Researcher: The target is the Wadjet protein JetD C-terminal domain-containing protein from Haemophilus, possibly just one domain of it, and the binder is a nanobody.

Target sequence: MLGAGYGWQALAEAKWLNQCEIYYWGNLDTHGFAILDRLRRHFPHTISFLMDEETLLNYPYFWSKESKPKIENLTLLTEDELQLYLALQYHQFGKNVRLEQEFIPFSVVKSAIEKMTNSKNQEKK

Starting nanobody: QVQLVESGGGLVQPGRSLRLSCAASGYISSKSIMAWYRQAPGKQRELVASILRDYPPNYADSVKGRFTISRDNGKNTVYLQMNSLKPEDTAVYYCNVPPPDYWGQGTQVTVSS

Backbone model:
């Protein structure tokens, strides 16, 4: 499932998604992690990609400012996701820093998707 | 459980310095953020400074260049060196370590002639 922002909430009621692998890619900002947390309330098996510290730090030229950062505690993030959410919240990379997903080159997105599917196939072997 | 205890506050004249300390009882991960907040009377609590691993520390614009945060992981302690203090720096200063959201009880800093 490849979505940005809050338009995906209608899909959260689709029970057939519980039978699928779900990958989430959102903006690297506090809102993106809040959406991931909310998505996991319905689909606990959701896996994020390109929402990590390495991705943020690889594209500093494209950083912009998030206009109303989330301040809430998020309880369904992994340890690494939570550390990055808190680092954004505490301005460790600058005040209200965000990386919008649209600025990540398509070739990088394609490679990340291929790595996830290849890792899954290798685990079956 | 972790308990945070701030110290080093007091009454000082403008232009002087104070050093705040926050000692943690219990384990604090070297990957944790350690931060200082302050709250002036009638105002919301605001982030003053934060430190994460080896990254450059973050500072609020109002204190940048005057305050320095540092961390001693061996002593489970975070410090705030406050130089060139102004009356506007008058507040209760709180130590904070998330996650979980641990807070100290605060130490009063008053800058007045």
């Amino acid at each position: 499932m490849l979505g940005a922002g809050y338009g995906w909430q209608a899909l959260a009621e689709a029970k057939w998604l519980n039978q699928c692998e779900i990958y989430y890619w959102g903006n690297l900002d506090t809102h993106g992690f809040a959406i991931l947390d909310r998505l996991r309330r319905h689909f606990p098996h959701t896996i994020s990609f390109l929402m990590d510290e390495e991705t943020l730090l690889n594209y500093p030229y494209f950083w912009s400012k998030e206009s109303k950062p989330k301040i809430e505690n998020l309880t369904l993030l992994t340890e690494d996701e939570l550390q990055l959410y808190l680092a954004l919240q505490y301005h460790q990379f600058g005040k209200n820093v965000r990386l919008e997903q649209e600025f990540i080159p398509f070739s990088v997105v394609k490679s990340a998707i291929e790595k996830m599917t290849n890792s899954k196939n290798q685990e079956k072997k | 459980q972790v308990q945070l205890v701030e110290s080093g506050g007091g009454l000082v004249q403008p232009g002087r310095s104070l050093r705040l300390s926050c000692a943690a009882s219990g384990y604090i991960s070297s990957k944790s953020i350690m931060a200082w907040y302050r709250q002036a009377p009638g105002k919301q609590r605001e982030l003053v400074a934060s430190i994460l691993r080896d990254y450059p520390p973050n500072y609020a614009d109002s204190v940048k260049g005057r305050f320095t945060i540092s961390r001693d992981n061996g002593k489970n302690t975070v410090y705030l060196q406050m130089n060139s203090l102004k009356p506007e720096d008058t507040a209760v200063y709180y130590c904070n370590v998330p996650p979980p959201d641990y807070w100290g009880q605060g130490t009063q800093v008053t800058v007045s002639s």

How does this design sit?

Modeller: All structures and binding outcomes here are computational estimates, and none has been measured. Numbering is sequential along each chain, with no antibody scheme.

The nanobody gathers around target Y90, on a helix. Binder I33, A35, Y37, L47, S50 and P98 lie against that tyrosine, and N96 hydrogen-bonds to it. In CDR3, P98 and P99 cover target L86, and P99 also reaches L82. In CDR2, R53 forms a salt bridge with target E53, while Y55 hydrogen-bonds to the same glutamate.

Researcher: What does S50M+Y55L do to the nanobody?

Modeller: It ranks far lower, with no reliable placement on the target. Both changes are in CDR2. S50 hydrogen-bonds to target Q92 and the Y90 backbone, and Y55 rests against E53, L57 and F93. Both hydroxyls go at once, so neither change can be blamed alone. The starting design remains the current lead.

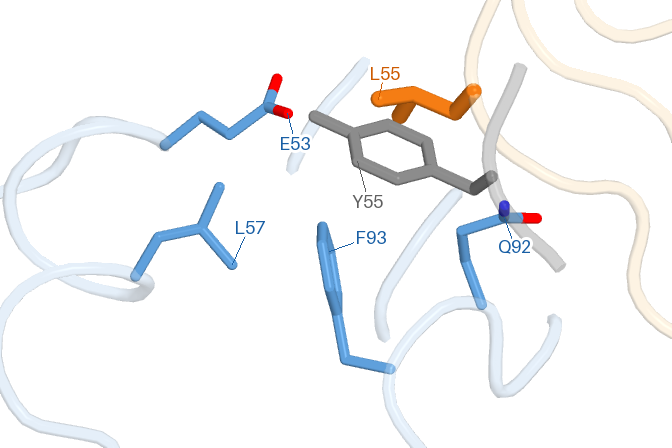
Binder Y55L near target E53, L57, Q92 and F93, with the old side chain gray, the new one orange and target residues blue. Each close-up shows one of several predicted models, with close polar atoms joined by dashes; some don't hold up in repeat predictions, and the text doesn't count them.

Researcher: And I33S+P98R?

Modeller: That pair is predicted to boost binding greatly, and it becomes the current lead. In CDR1, S33 gives up isoleucine's contact with target L86 but stays against Y90 and hydrogen-bonds to it. In CDR3, R98 leaves Y90, keeps L86 and hydrogen-bonds to Q89. Binder K31 gains a salt bridge with target E79, and L52 settles onto L86 and A87, although Y37 loses Y90 and S50 loses backbone hydrogen bonds. Polar partners for the helix may explain the gain, but the credit belongs to the pair.

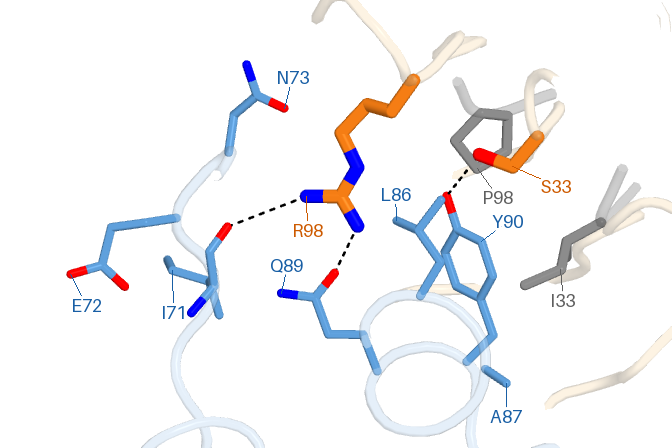
Binder I33S+P98R beside target N73, L86, Q89 and Y90.

Researcher: From there, what about Y55F?

Modeller: It ranks lower. In the current lead, Y55 hydrogen-bonds to target E53 and touches A87, Q92 and F93. Phenylalanine keeps only A87 and Q92, suggesting that the hydroxyl anchors the ring. Binder R53 also loses the salt bridge it now makes with target E79, while R98 picks up N73.

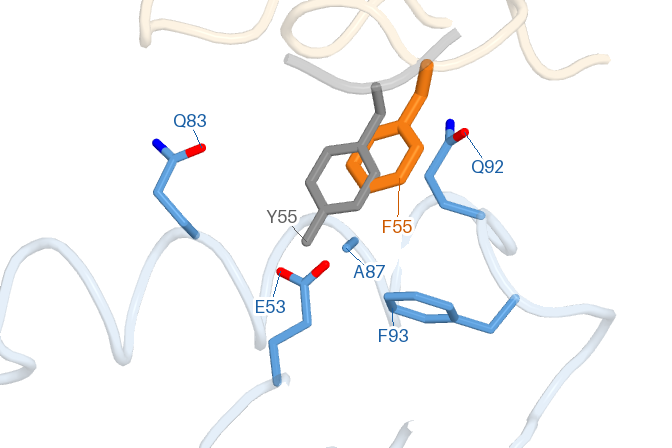
Binder Y55F among target E53, A87, Q92 and F93.

Researcher: How does Y55L fare alone?

Modeller: Predicted binding is diminished. Leucine retains only target Q92, and the binder loses both the R53 bridge to E79 and the R98 contact with L86. A hydrophobic side chain alone seems insufficient here, so tyrosine stays.

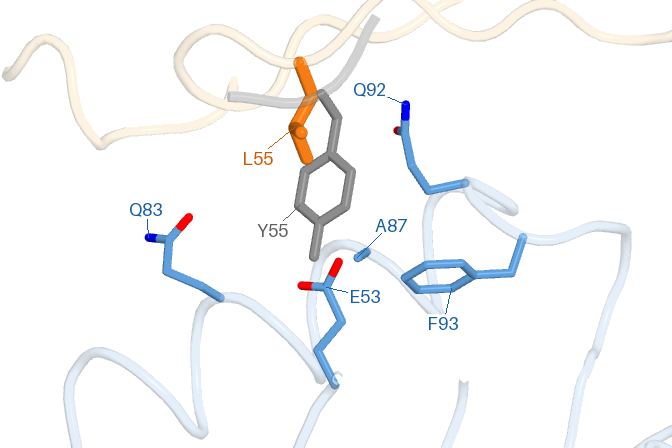
Binder Y55L near target E53, A87, Q92 and F93.

Researcher: What happens with S50E+Y55F?

Modeller: The variant ranks far lower, and its position on the target is uncertain. Binder S50 sits against target Y90, where a longer, charged side chain may fit poorly. Since Y55F alone does less damage, the glutamate probably adds to the loss.

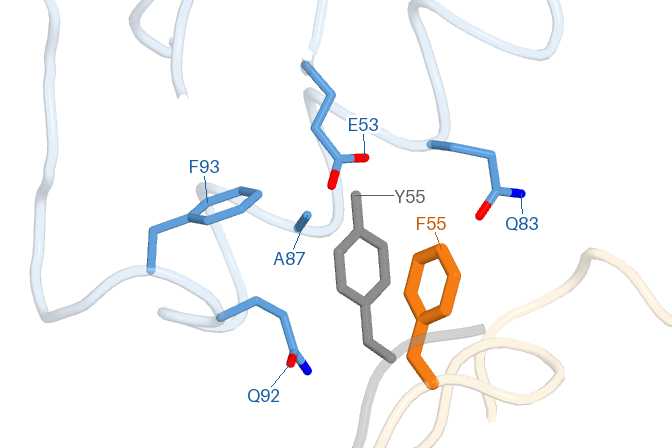
Binder Y55F near target E53, Q92 and F93, with the variant laid onto the earlier design's pose.

Researcher: What about R98D+D101N, in CDR3?

Modeller: Together they are predicted to diminish binding sharply, leaving no dependable pose. Aspartate reverses the charge at 98 and lacks the length with which arginine spans target L86 and Q89. Asparagine neutralizes binder D101, which lies against target N73. Either could matter.

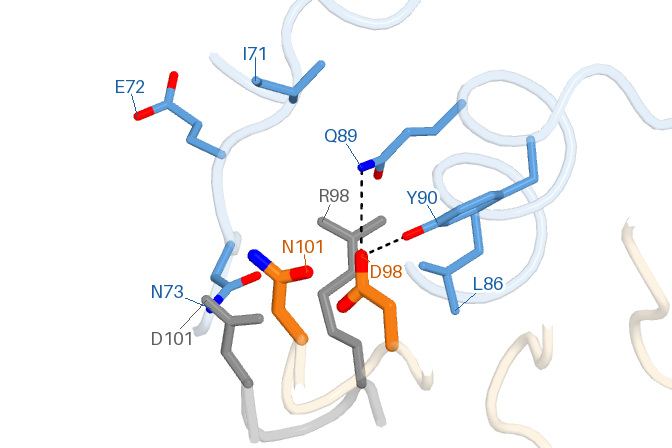
Binder R98D+D101N near target N73, L86 and Q89.

Researcher: How does S33M compare?

Modeller: It ranks lower than the current lead. Methionine still touches target Y90 but loses serine's hydrogen bond, and binder A35 and L52 lose contact with that ring. The R53 bridge to E79 goes too. New hydrogen bonds, from binder Y37 to Y90 and from R98 to N73 and the E72 backbone, apparently fail to compensate. The extra bulk may disturb the fit around Y90.

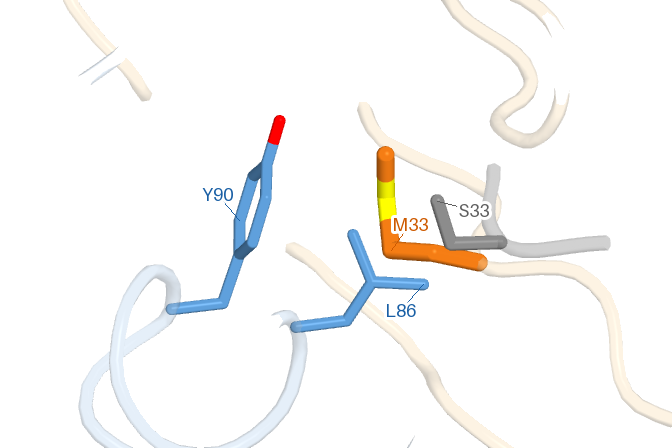
Binder S33M beside target L86 and Y90.

Researcher: And S33D+D101W?

Modeller: This ranks far lower, with no trustworthy arrangement to inspect. It puts a charge where serine meets target Y90 and a large aromatic group where aspartate meets N73. Their effects cannot be separated.

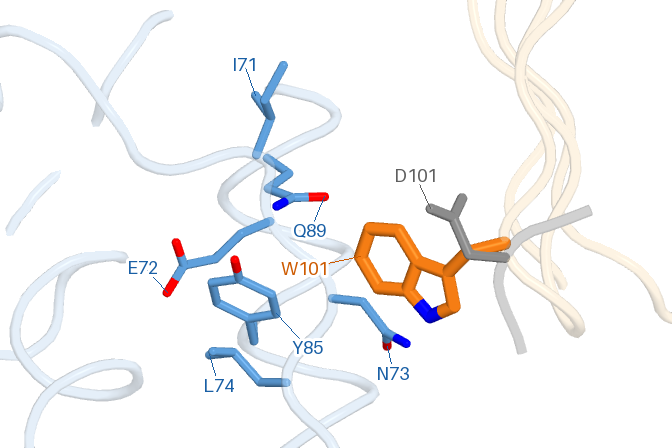
Binder D101W near target I71, N73, Y85 and Q89.

Researcher: What does S33I+P99V give?

Modeller: A large drop in predicted binding, and no settled pose. Restoring isoleucine removes the serine hydrogen bond to target Y90, while valine replaces a proline that rests on L82 and may stiffen CDR3. The starting design accommodates I33, so isoleucine alone is not an established cause.

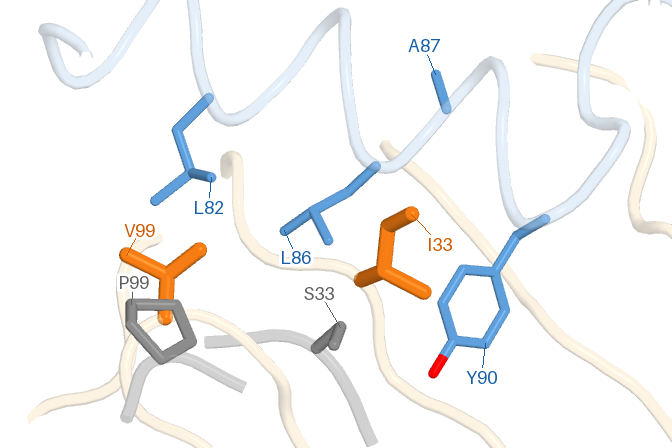
Binder S33I+P99V near target L82, L86 and Y90.

Researcher: What about D101K by itself?

Modeller: It ranks far lower and cannot be placed with confidence. D101's contact with target N73 seems too modest to explain that. Perhaps its negative charge helps organize CDR3 near binder R98, which lysine would repel.

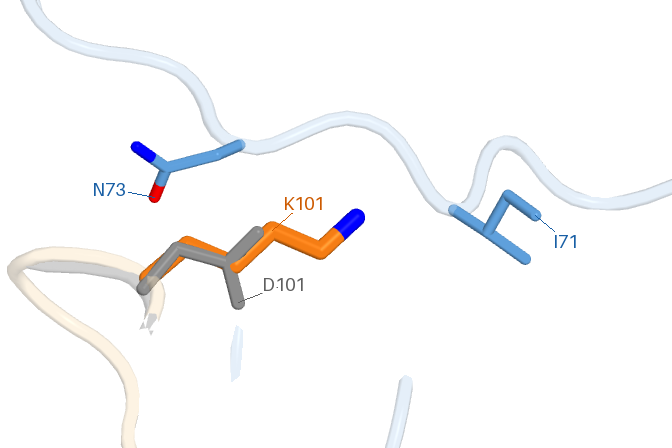
Binder D101K near target I71 and N73.

Researcher: How does Y55F+R98Y do?

Modeller: Binding is predicted to diminish greatly, with no convincing docked structure. The hydroxyl facing target E53 is gone, and a rigid ring replaces the flexible arginine that reaches L86 and Q89. The loss exceeds that of Y55F alone, so R98Y probably contributes.

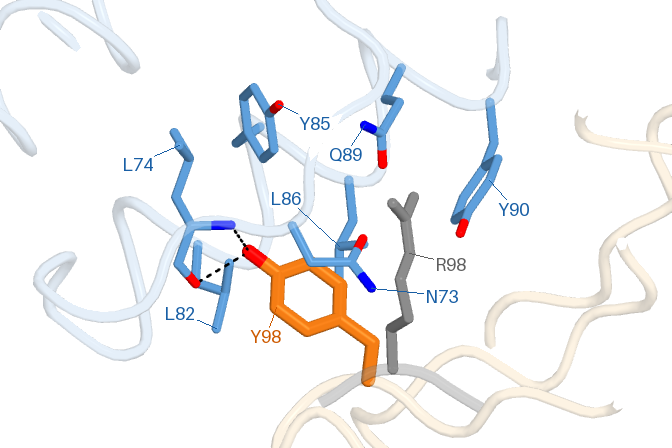
Binder R98Y near target N73, L86, Q89 and Y90.

Researcher: And S33L+Y55K?

Modeller: That combination ranks far lower, and its pose is unresolved. Leucine cannot hydrogen-bond to target Y90. Lysine could in principle pair with E53, but it lacks the ring that lies against A87, Q92 and F93. Neither change is isolated here.

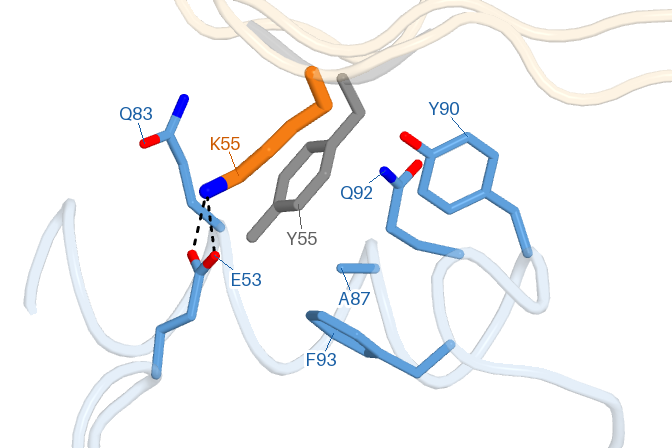
Binder Y55K near target E53, A87, Q92 and F93.

Researcher: What is the effect of S50Y?

Modeller: It is predicted to diminish binding severely, and no reliable complex emerges. Serine sits directly against target Y90, so another ring probably has no room. That fits the methionine and glutamate variants, though each carries a second change.

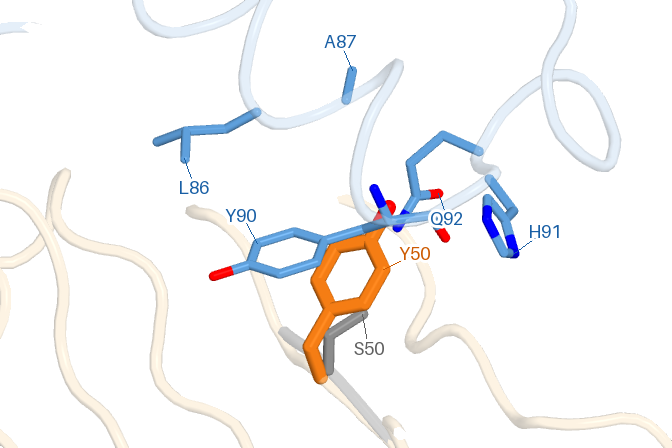
Binder S50Y near target Y90, H91 and Q92, with the variant laid onto the earlier design's pose.

Researcher: What about S33E?

Modeller: Far lower in rank, with the binder's placement in doubt. Glutamate can accept hydrogen bonds, but it is longer than serine and would bring a charge against target Y90. Partly burying that charge is a plausible cost.

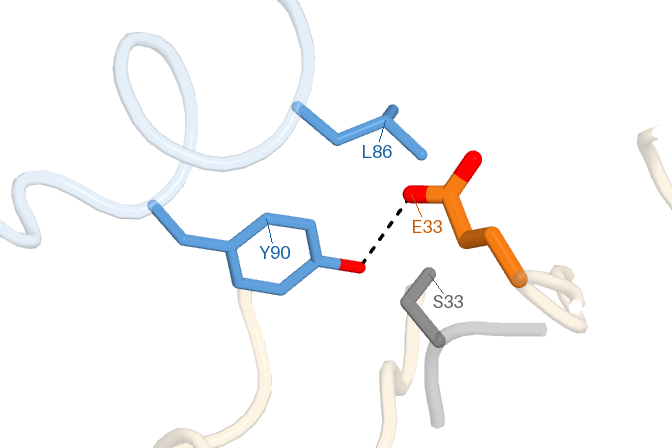
Binder S33E beside target L86 and Y90.

Researcher: How does D54G fare?

Modeller: It ranks higher and becomes the current lead. Neither aspartate nor glycine at this CDR2 position touches the target steadily, but the neighbours shift. Binder L52 gains contact with target Q83, and N58 hydrogen-bonds to the H91 backbone. R53 trades its E79 salt bridge and its packing against Q83 for a backbone hydrogen bond to Q83. Glycine may let the loop bend more comfortably, and that bridge appears dispensable.

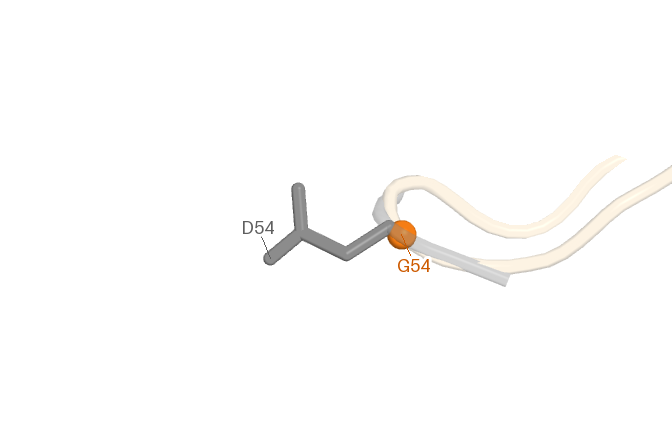
Binder D54G, with no target residue close enough to be drawn.

Researcher: On that background, what does D101T do?

Modeller: It is predicted to diminish binding, so D101 stays. Threonine keeps the contact with target N73 and adds a hydrogen bond to it. However, binder R98 loses its own contact with N73 and its hydrogen bond to the I71 backbone. As with lysine, this suggests that aspartate helps position the arginine.

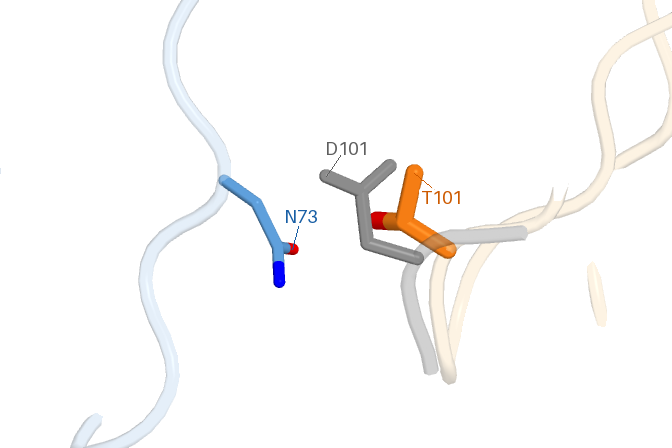
Binder D101T beside target N73.

Researcher: Which design comes out best overall?

Modeller: The one carrying I33S+D54G+P98R. It ranks far higher than the start, with moderate confidence in its predicted interface.

Final nanobody: QVQLVESGGGLVQPGRSLRLSCAASGYISSKSSMAWYRQAPGKQRELVASILRGYPPNYADSVKGRFTISRDNGKNTVYLQMNSLKPEDTAVYYCNVRPPDYWGQGTQVTVSS

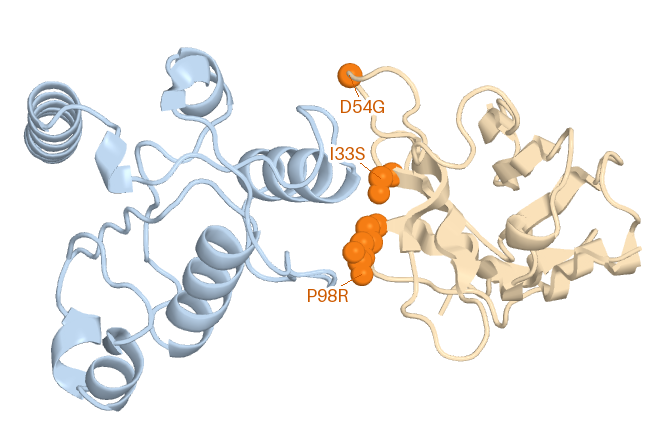
The whole final complex, with the target pale blue, the binder pale orange and side chains that differ from the start as orange spheres.

Researcher: So what does this target want from a binder?

Modeller: The predictions favor a close fit around target Y90, with small serines at binder 33 and 50, supported by A35, L47 and L52. Along the same helix, they favor a long arginine at 98 that crosses L86 and hydrogen-bonds to Q89 and the I71 backbone, although its gain appears only together with S33. P99 covers target L82, and K31 pairs with E79.

In CDR2, they favor tyrosine at 55, offering a hydroxyl to target E53 and a ring to A87, Q92 and F93, with flexible glycine at 54. Aspartate is preferred at 101, probably for supporting R98.

They disfavor bulk at 50, bulk or negative charge at 33, loss of the Y55 hydroxyl and a positive charge at 101. An added hydrogen bond can still come with weaker predicted binding when neighbouring residues lose their contacts.